Scientist: The target is a ParE-like toxin domain-containing protein: MEMRDFSVRQQVSPAVRRRAQQLFSAARTGKKVYRRLKLNGYLKIDVGPFWRILSKDNGHRWWLMDHETYNREIRR

The starting minibinder is: SNLAKLAKKAGMSEAGFLKLVKLGVNELIRTKSSNKARKFLMKIIRKYKIPKKVFLDAFDEYMEENYDYEYPYYDDEDYDDDQ

Computed backbone of the complex, before any changes:
């Protein structure tokens, strides 16, 4: 799994964007930053309490979104 | 920092506002759970009637400025609880 970058589904503060970038940098050093969802096998990264990065395709594409959007997206 | 501006929007002193932000950060660090920390932070927001966006912006900024992101936070649940 090659975690190079993420796309954004909505406006995010610079602080949240930088933290998401830090998580991707940590992943490149071999840290496991994601969890596989029981519901559908999607991959999730927590970015603090209120933001998520979601992959519906086993880590090929990643999308940063708020937790409310995430809850809707994991049902689709 | 942007903290004084956000505290003013919340109708609070900077010191009082920062104390609440720090309580939320400590809860995240203690529990290592995004869901538990979010529920706790929402309780603070409701109790002190703080505008949600104002508090979350302060929380996110404080975390980014003060903590290395060494702890991916995992929950066993697929869904986050909403309020």
């Amino acid at each position: 799994m090659e975690m190079r970058d993420f796309s954004v589904r909505q406006q995010v503060s610079p602080a949240v964007r930088r933290r998401a970038q830090q998580l991707f940098s940590a992943a490149r050093t071999g840290k496991k930053v994601y969890r596989r969802l029981k519901l559908n096998g999607y991959l999730k990264i927590d970015v603090g309490p209120f933001w998520r990065i979601l992959s519906k395709d086993n880590g090929h594409r990643w999308w940063l979104m708020d937790h409310e959007t995430y809850n809707r997206e994991i049902r689709r | 920092s942007n903290l004084a501006k956000l505290a003013k929007k919340a109708g609070m002193s900077e010191a009082g506002f920062l104390k609440l932000v720090k309580l939320g950060v400590n809860e995240l660090i203690r529990t290592k759970s995004s869901n538990k920390a979010r529920k706790f932070l929402m309780k603070i927001i409701r109790k002190y009637k703080i505008p949600k966006k104002v508090f979350l912006d302060a929380f996110d900024e404080y975390m980014e400025e003060n903590y290395d992101y060494e702890y991916p936070y995992y929950d066993d649940e697929d869904y986050d609880d909403d309020q």

All complexes here are modeled, so structures and binding outcomes are predictions, not measurements.

What does Y79W do in the binder's tail loop?

Colleague: It leaves predicted binding about unchanged. Tyr79 rests against the target's Leu39 and Ile74, while the larger tryptophan keeps only Leu39. The starting design remains the parent, the best so far.

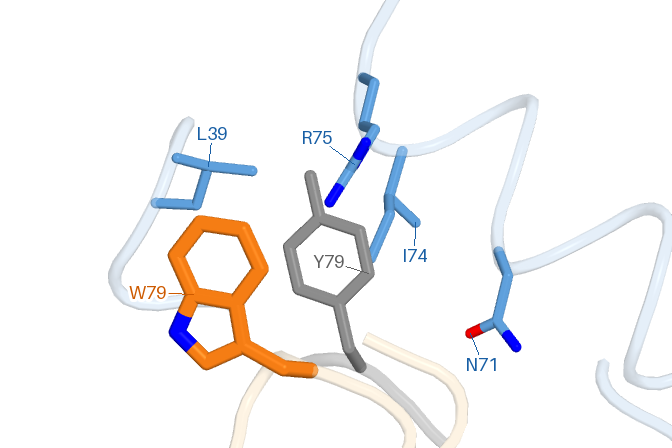
Y79W near Leu39, Asn71, Ile74 and Arg75, with the old side chain gray, the new orange and target residues blue. Only one of the repeated predictions is pictured each time, with dashes for its possible hydrogen bonds; the description keeps to bonds found in a majority of the models.

Scientist: And F59M, in helix 4?

Colleague: The calculation disfavors it. Phe59 lies against the target's Pro49, whereas the methionine design cannot be placed reliably. Aromatic rings stack well on proline, which may be what a flexible chain misses.

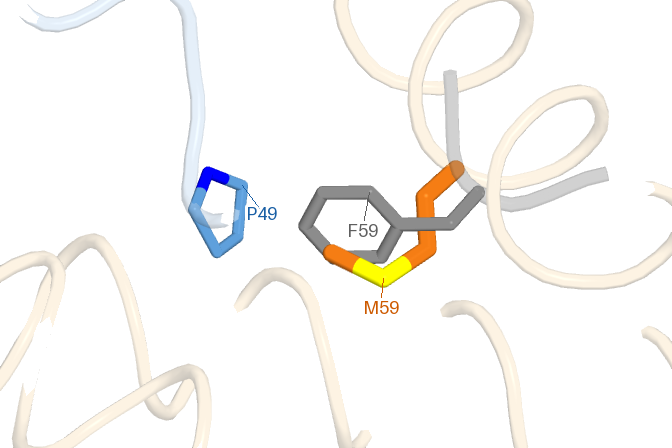
F59M beside target Pro49.

Scientist: What about D80T, in the tail?

Colleague: The calculation is indifferent. Asp80 forms a salt bridge to the target's Arg52 and a backbone hydrogen bond to Asn71. Threonine loses both, and some neighboring contacts go too, suggesting these links contribute little.

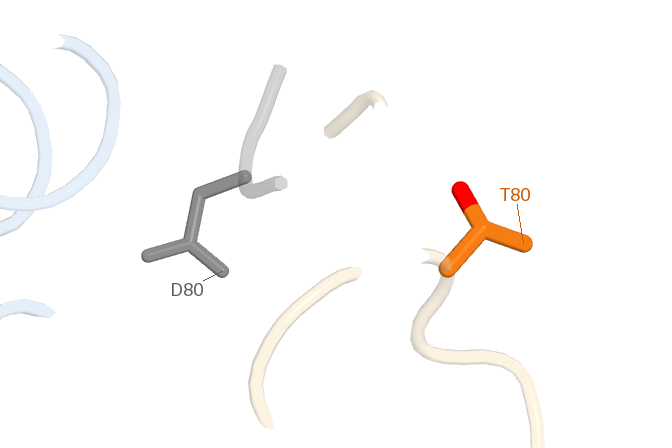
D80T, with the old binder overlaid on the new pose.

Scientist: Y73A and Y74L together, earlier in that loop?

Colleague: Predicted stability holds level. Alanine drops Tyr73's glancing contact with the target's Asp46. Leucine still touches target Arg35, but gives up Tyr74's packing on Val33 and Tyr34 and its hydrogen bonds to the Lys32 and Val33 backbone.

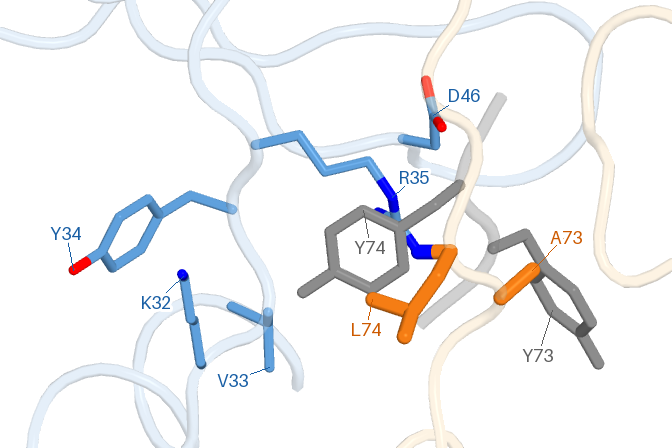
Y73A and Y74L near target Lys32, Val33, Tyr34, Arg35 and Asp46.

Scientist: And Y74M alone?

Colleague: It is neither favored nor disfavored by the calculation. Methionine lacks the tyrosine's hydrogen bonds but lies along the target's Lys32, Val33 and Arg35. Nonpolar contact seems sufficient here.

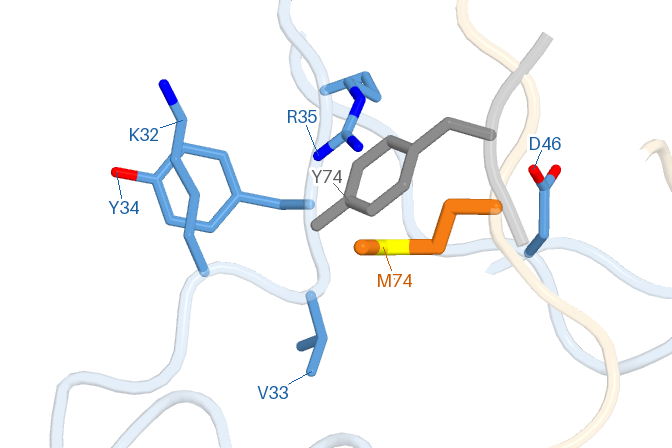
Y74M near target Lys32, Val33, Tyr34 and Arg35.

Scientist: How does A37I, in helix 3, fare?

Colleague: Predicted binding is much the same. Both side chains touch the target's Pro49. Nearby, binder Ser34 gains contact with that proline and Leu41 loses it, so the extra bulk apparently just redistributes packing.

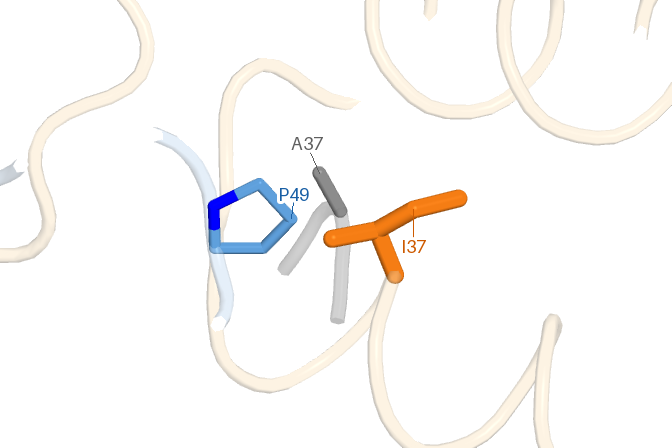
A37I beside target Pro49.

Scientist: What about A37L with E64D, in helices 3 and 4?

Colleague: That pair is predicted to destabilize the complex. In the parent, Ala37 touches the target's Pro49, while Glu64 meets target Ala15 and forms a salt bridge with Arg18. Leucine might crowd, or the shorter aspartate fall short, but this design has no trustworthy arrangement and neither edit is isolated.

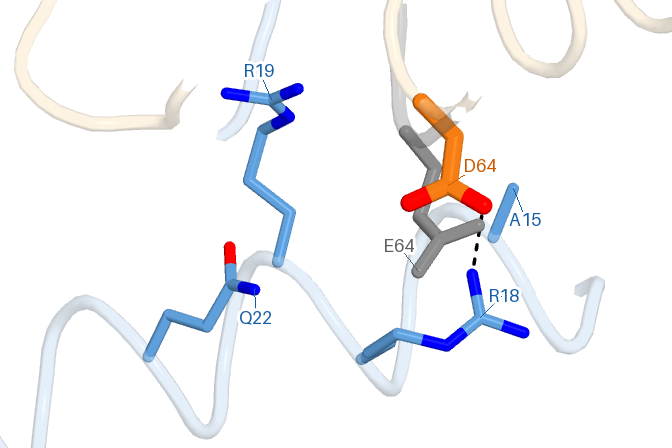
E64D near target Ala15, Arg18, Arg19 and Gln22.

Scientist: E77L, in the tail?

Colleague: It makes no real difference to predicted binding. Glu77 hydrogen-bonds through its backbone to the target's Arg35, which leucine merely grazes. Neither that bond nor the charge appears essential.

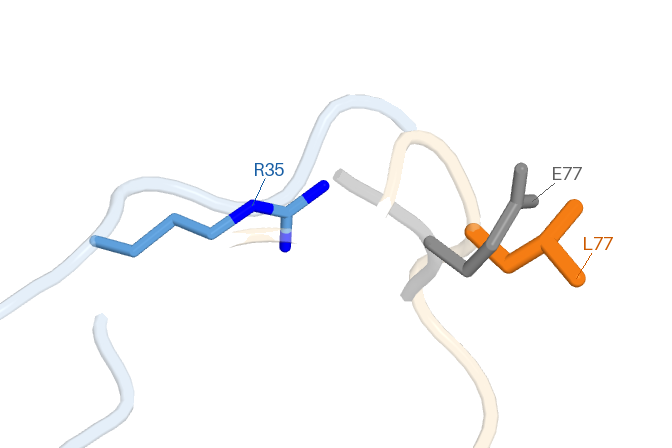
E77L beside target Arg35.

Scientist: And Y69I, in the loop after helix 4?

Colleague: The calculation rates it alongside the parent. Tyr69 sits against the target's Gln22 and Leu23, and isoleucine against Arg19 and Gln22. Another hydrophobic side chain can apparently cover this target helix.

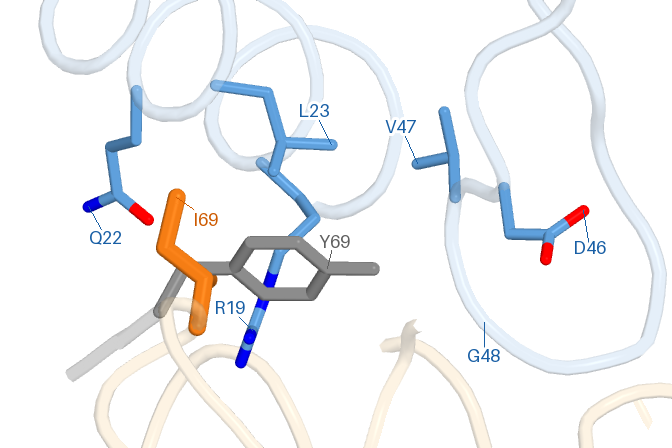
Y69I near target Arg19, Gln22 and Leu23.

Scientist: What does D80S do?

Colleague: Predicted stability stays about the same. Serine abandons the aspartate's links to target Arg52 and Asn71 and just brushes Ile74. The binder's Asp81 takes over the Arg52 salt bridge, though the threonine design suggests it is dispensable anyway.

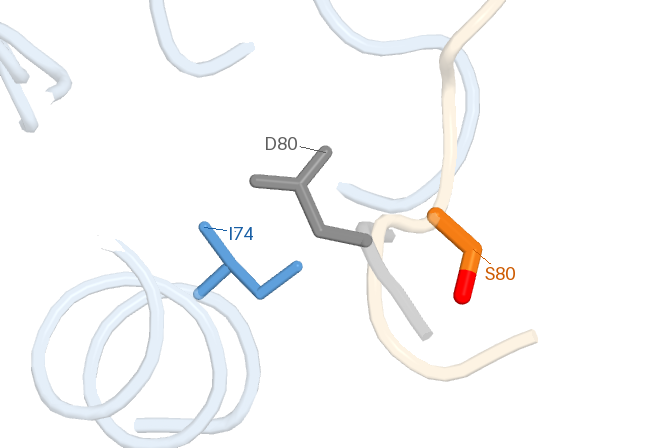
D80S near target Ile74, with the old binder overlaid on the new pose.

Scientist: And P72M, in the loop?

Colleague: It is predicted to improve binding greatly, and becomes the parent. Pro72 touches the target's Val33. Methionine instead settles against target Arg19, Val47 and Gly48, with a backbone-to-backbone hydrogen bond to Gly48, while binder Tyr73 gains packing on target Leu23 and Asp46. Replacing proline frees the backbone and supplies an amide hydrogen, which plausibly lets the loop seat better.

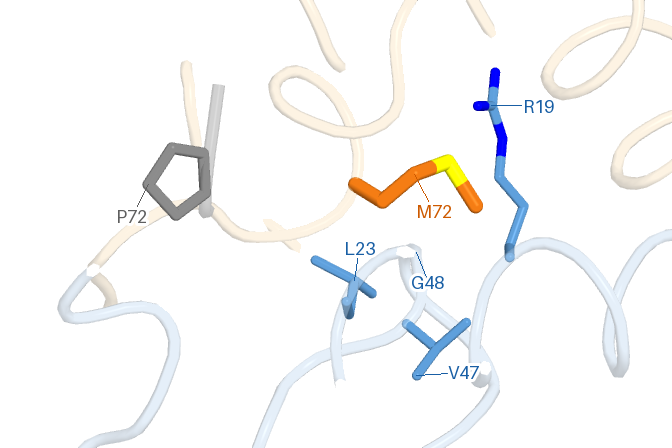
P72M near target Arg19, Leu23, Val47 and Gly48, with the old binder overlaid on the new pose.

Scientist: How about L41A in helix 3, with E77D in the tail?

Colleague: The calculation favors the pair, and both carry forward. Alanine keeps the leucine's contact with target Phe50, and binder Ala37 regains contact with target Pro49. Glu77 has no stable partner in the parent, while Asp77 lies near the target's like-charged Asp46, and a similar repulsion involving binder Asp76 disappears. These contacts don't clearly explain the gain or assign it to either edit.

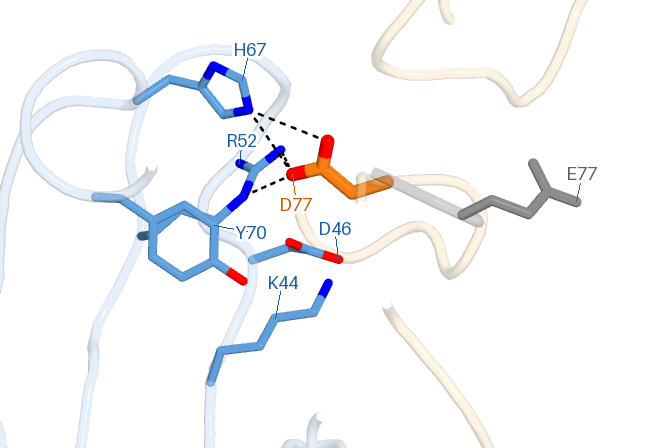
E77D near target Lys44, Asp46 and Arg52.

Scientist: D60P, in helix 4?

Colleague: That is predicted to impair binding. Asp60 touches the target's Val16 and hydrogen-bonds to Trp51. Proline touches Ala15 and Val16 but loses that bond, and the backbone bonds from binder Met63 and Tyr67 to target Arg19 vanish. Proline probably distorts the helix.

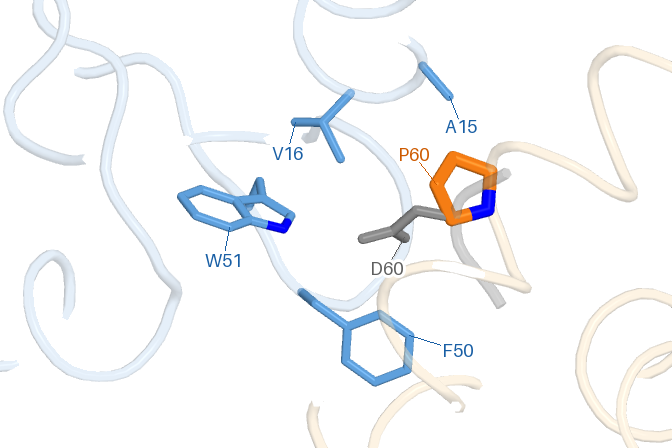
D60P near target Ala15, Val16, Phe50 and Trp51.

Scientist: What about R38E in helix 3, with D82S near the tail's end?

Colleague: They are strongly disfavored by the calculation. Arg38 hydrogen-bonds to the target's Pro49 backbone and lies against Phe50 and His67, despite target Arg52 nearby. Glutamate keeps Phe50 and bonds to His67, but the Pro49 bond goes and the binder shifts. Position 82 makes no lasting contact either way, so R38E is the likelier cause, though it isn't isolated.

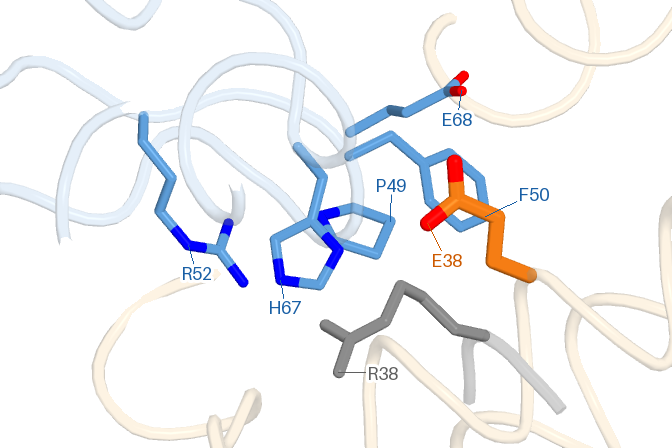
R38E near target Pro49, Phe50, Arg52, His67 and Glu68.

Scientist: And Y69D?

Colleague: It is predicted to destabilize the complex severely. In this parent, Tyr69 covers the target's Arg19, Leu23 and Ala26. Aspartate offers only a backbone hydrogen bond to Arg19, and binder Met72 loses packing too. Since isoleucine is tolerated in the starting design, this patch probably needs nonpolar bulk, which a small charged group lacks.

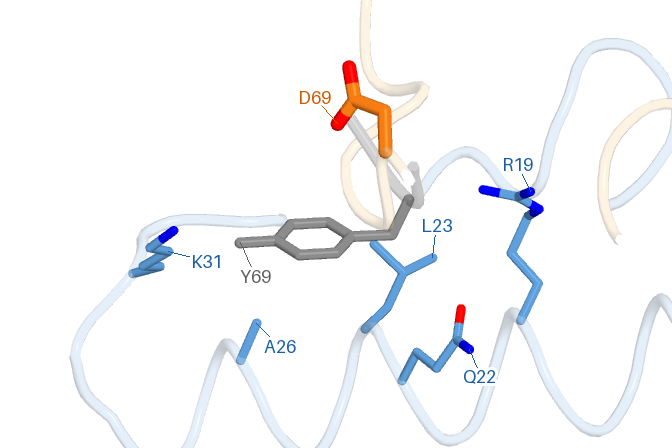
Y69D near target Arg19, Leu23 and Ala26.

Scientist: How does R38E fare with D60E?

Colleague: The calculation disfavors this design. Glu38 again loses the arginine's bond to target Pro49, and the binder shifts. Glu60 keeps target Val16 and trades the aspartate's Trp51 hydrogen bond for packing on Pro49 and Trp51 and a bond to the Phe50 backbone. Its longer reach may soften the loss, but neither edit appears alone.

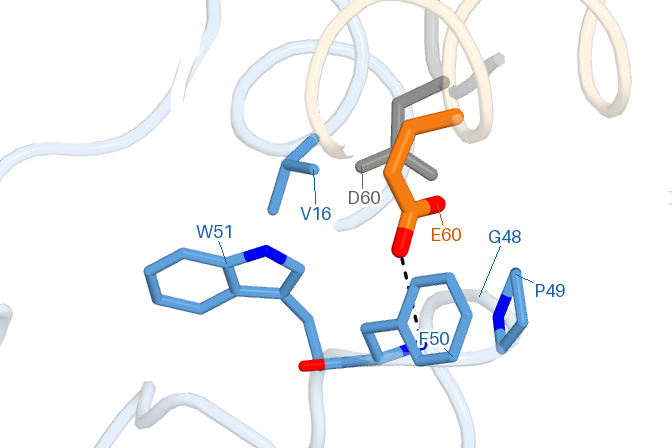
D60E near target Val16, Pro49, Phe50 and Trp51.

Scientist: What does M72N do in the loop?

Colleague: It is predicted to stabilize the complex, and is kept. Asparagine gives up methionine's packing on the target's Arg19, Val47 and Gly48, but rests on Asp46 and hydrogen-bonds to the backbone of Asp46 and Gly48. Binder Asp75 also gains a salt bridge to target Arg52. Both replacements for proline bond to Gly48, suggesting that engaging this backbone matters more than hydrophobic bulk.

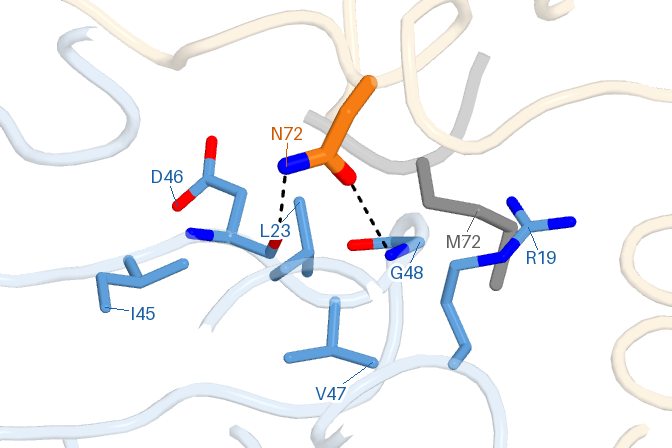
M72N near target Arg19, Asp46, Val47 and Gly48.

Scientist: Which design ranks highest overall?

Colleague: The one with L41A, P72N and E77D relative to the start, over which the calculation strongly favors it: SNLAKLAKKAGMSEAGFLKLVKLGVNELIRTKSSNKARKFAMKIIRKYKIPKKVFLDAFDEYMEENYDYEYNYYDDDDYDDDQ

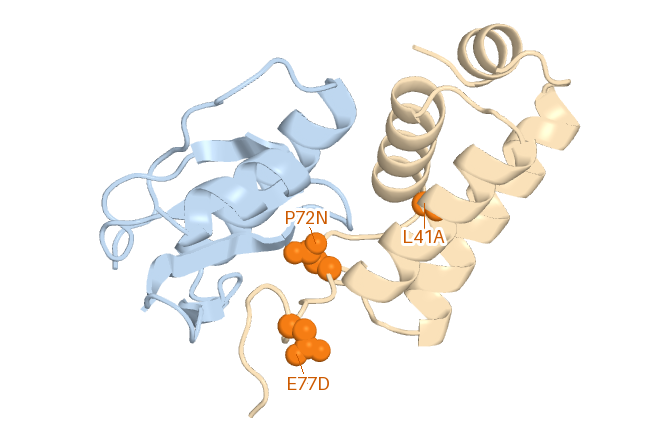
The final complex, with the target pale blue, the binder pale orange and side chains differing from the start as orange spheres.

Scientist: So what does this target want from a binder?

Colleague: The predictions favor helices that cover the target's Pro49 and Phe50, here using binder Leu28, Arg38, Ala41, Leu56 and Phe59. They favor an aromatic ring at 59 and apparently arginine at 38, while alanine suffices at 41. Around that core, binder Lys52, Asp60 and Glu64 make polar links to target Glu68, Trp51 and Arg18, respectively.

In the binder's loop, they favor hydrophobic bulk at 69 and a residue at 72 that hydrogen-bonds to the target's backbone, asparagine being the best of those compared. Binder positions 73, 74, 77, 79 and 80 tolerate substitution, at least in the starting design.

They argue against proline at 60 or 72, methionine at 59, aspartate at 69, and A37L paired with E64D. Both designs with glutamate at 38 are also disfavored, however inviting the target's nearby Arg52 makes that charge reversal look.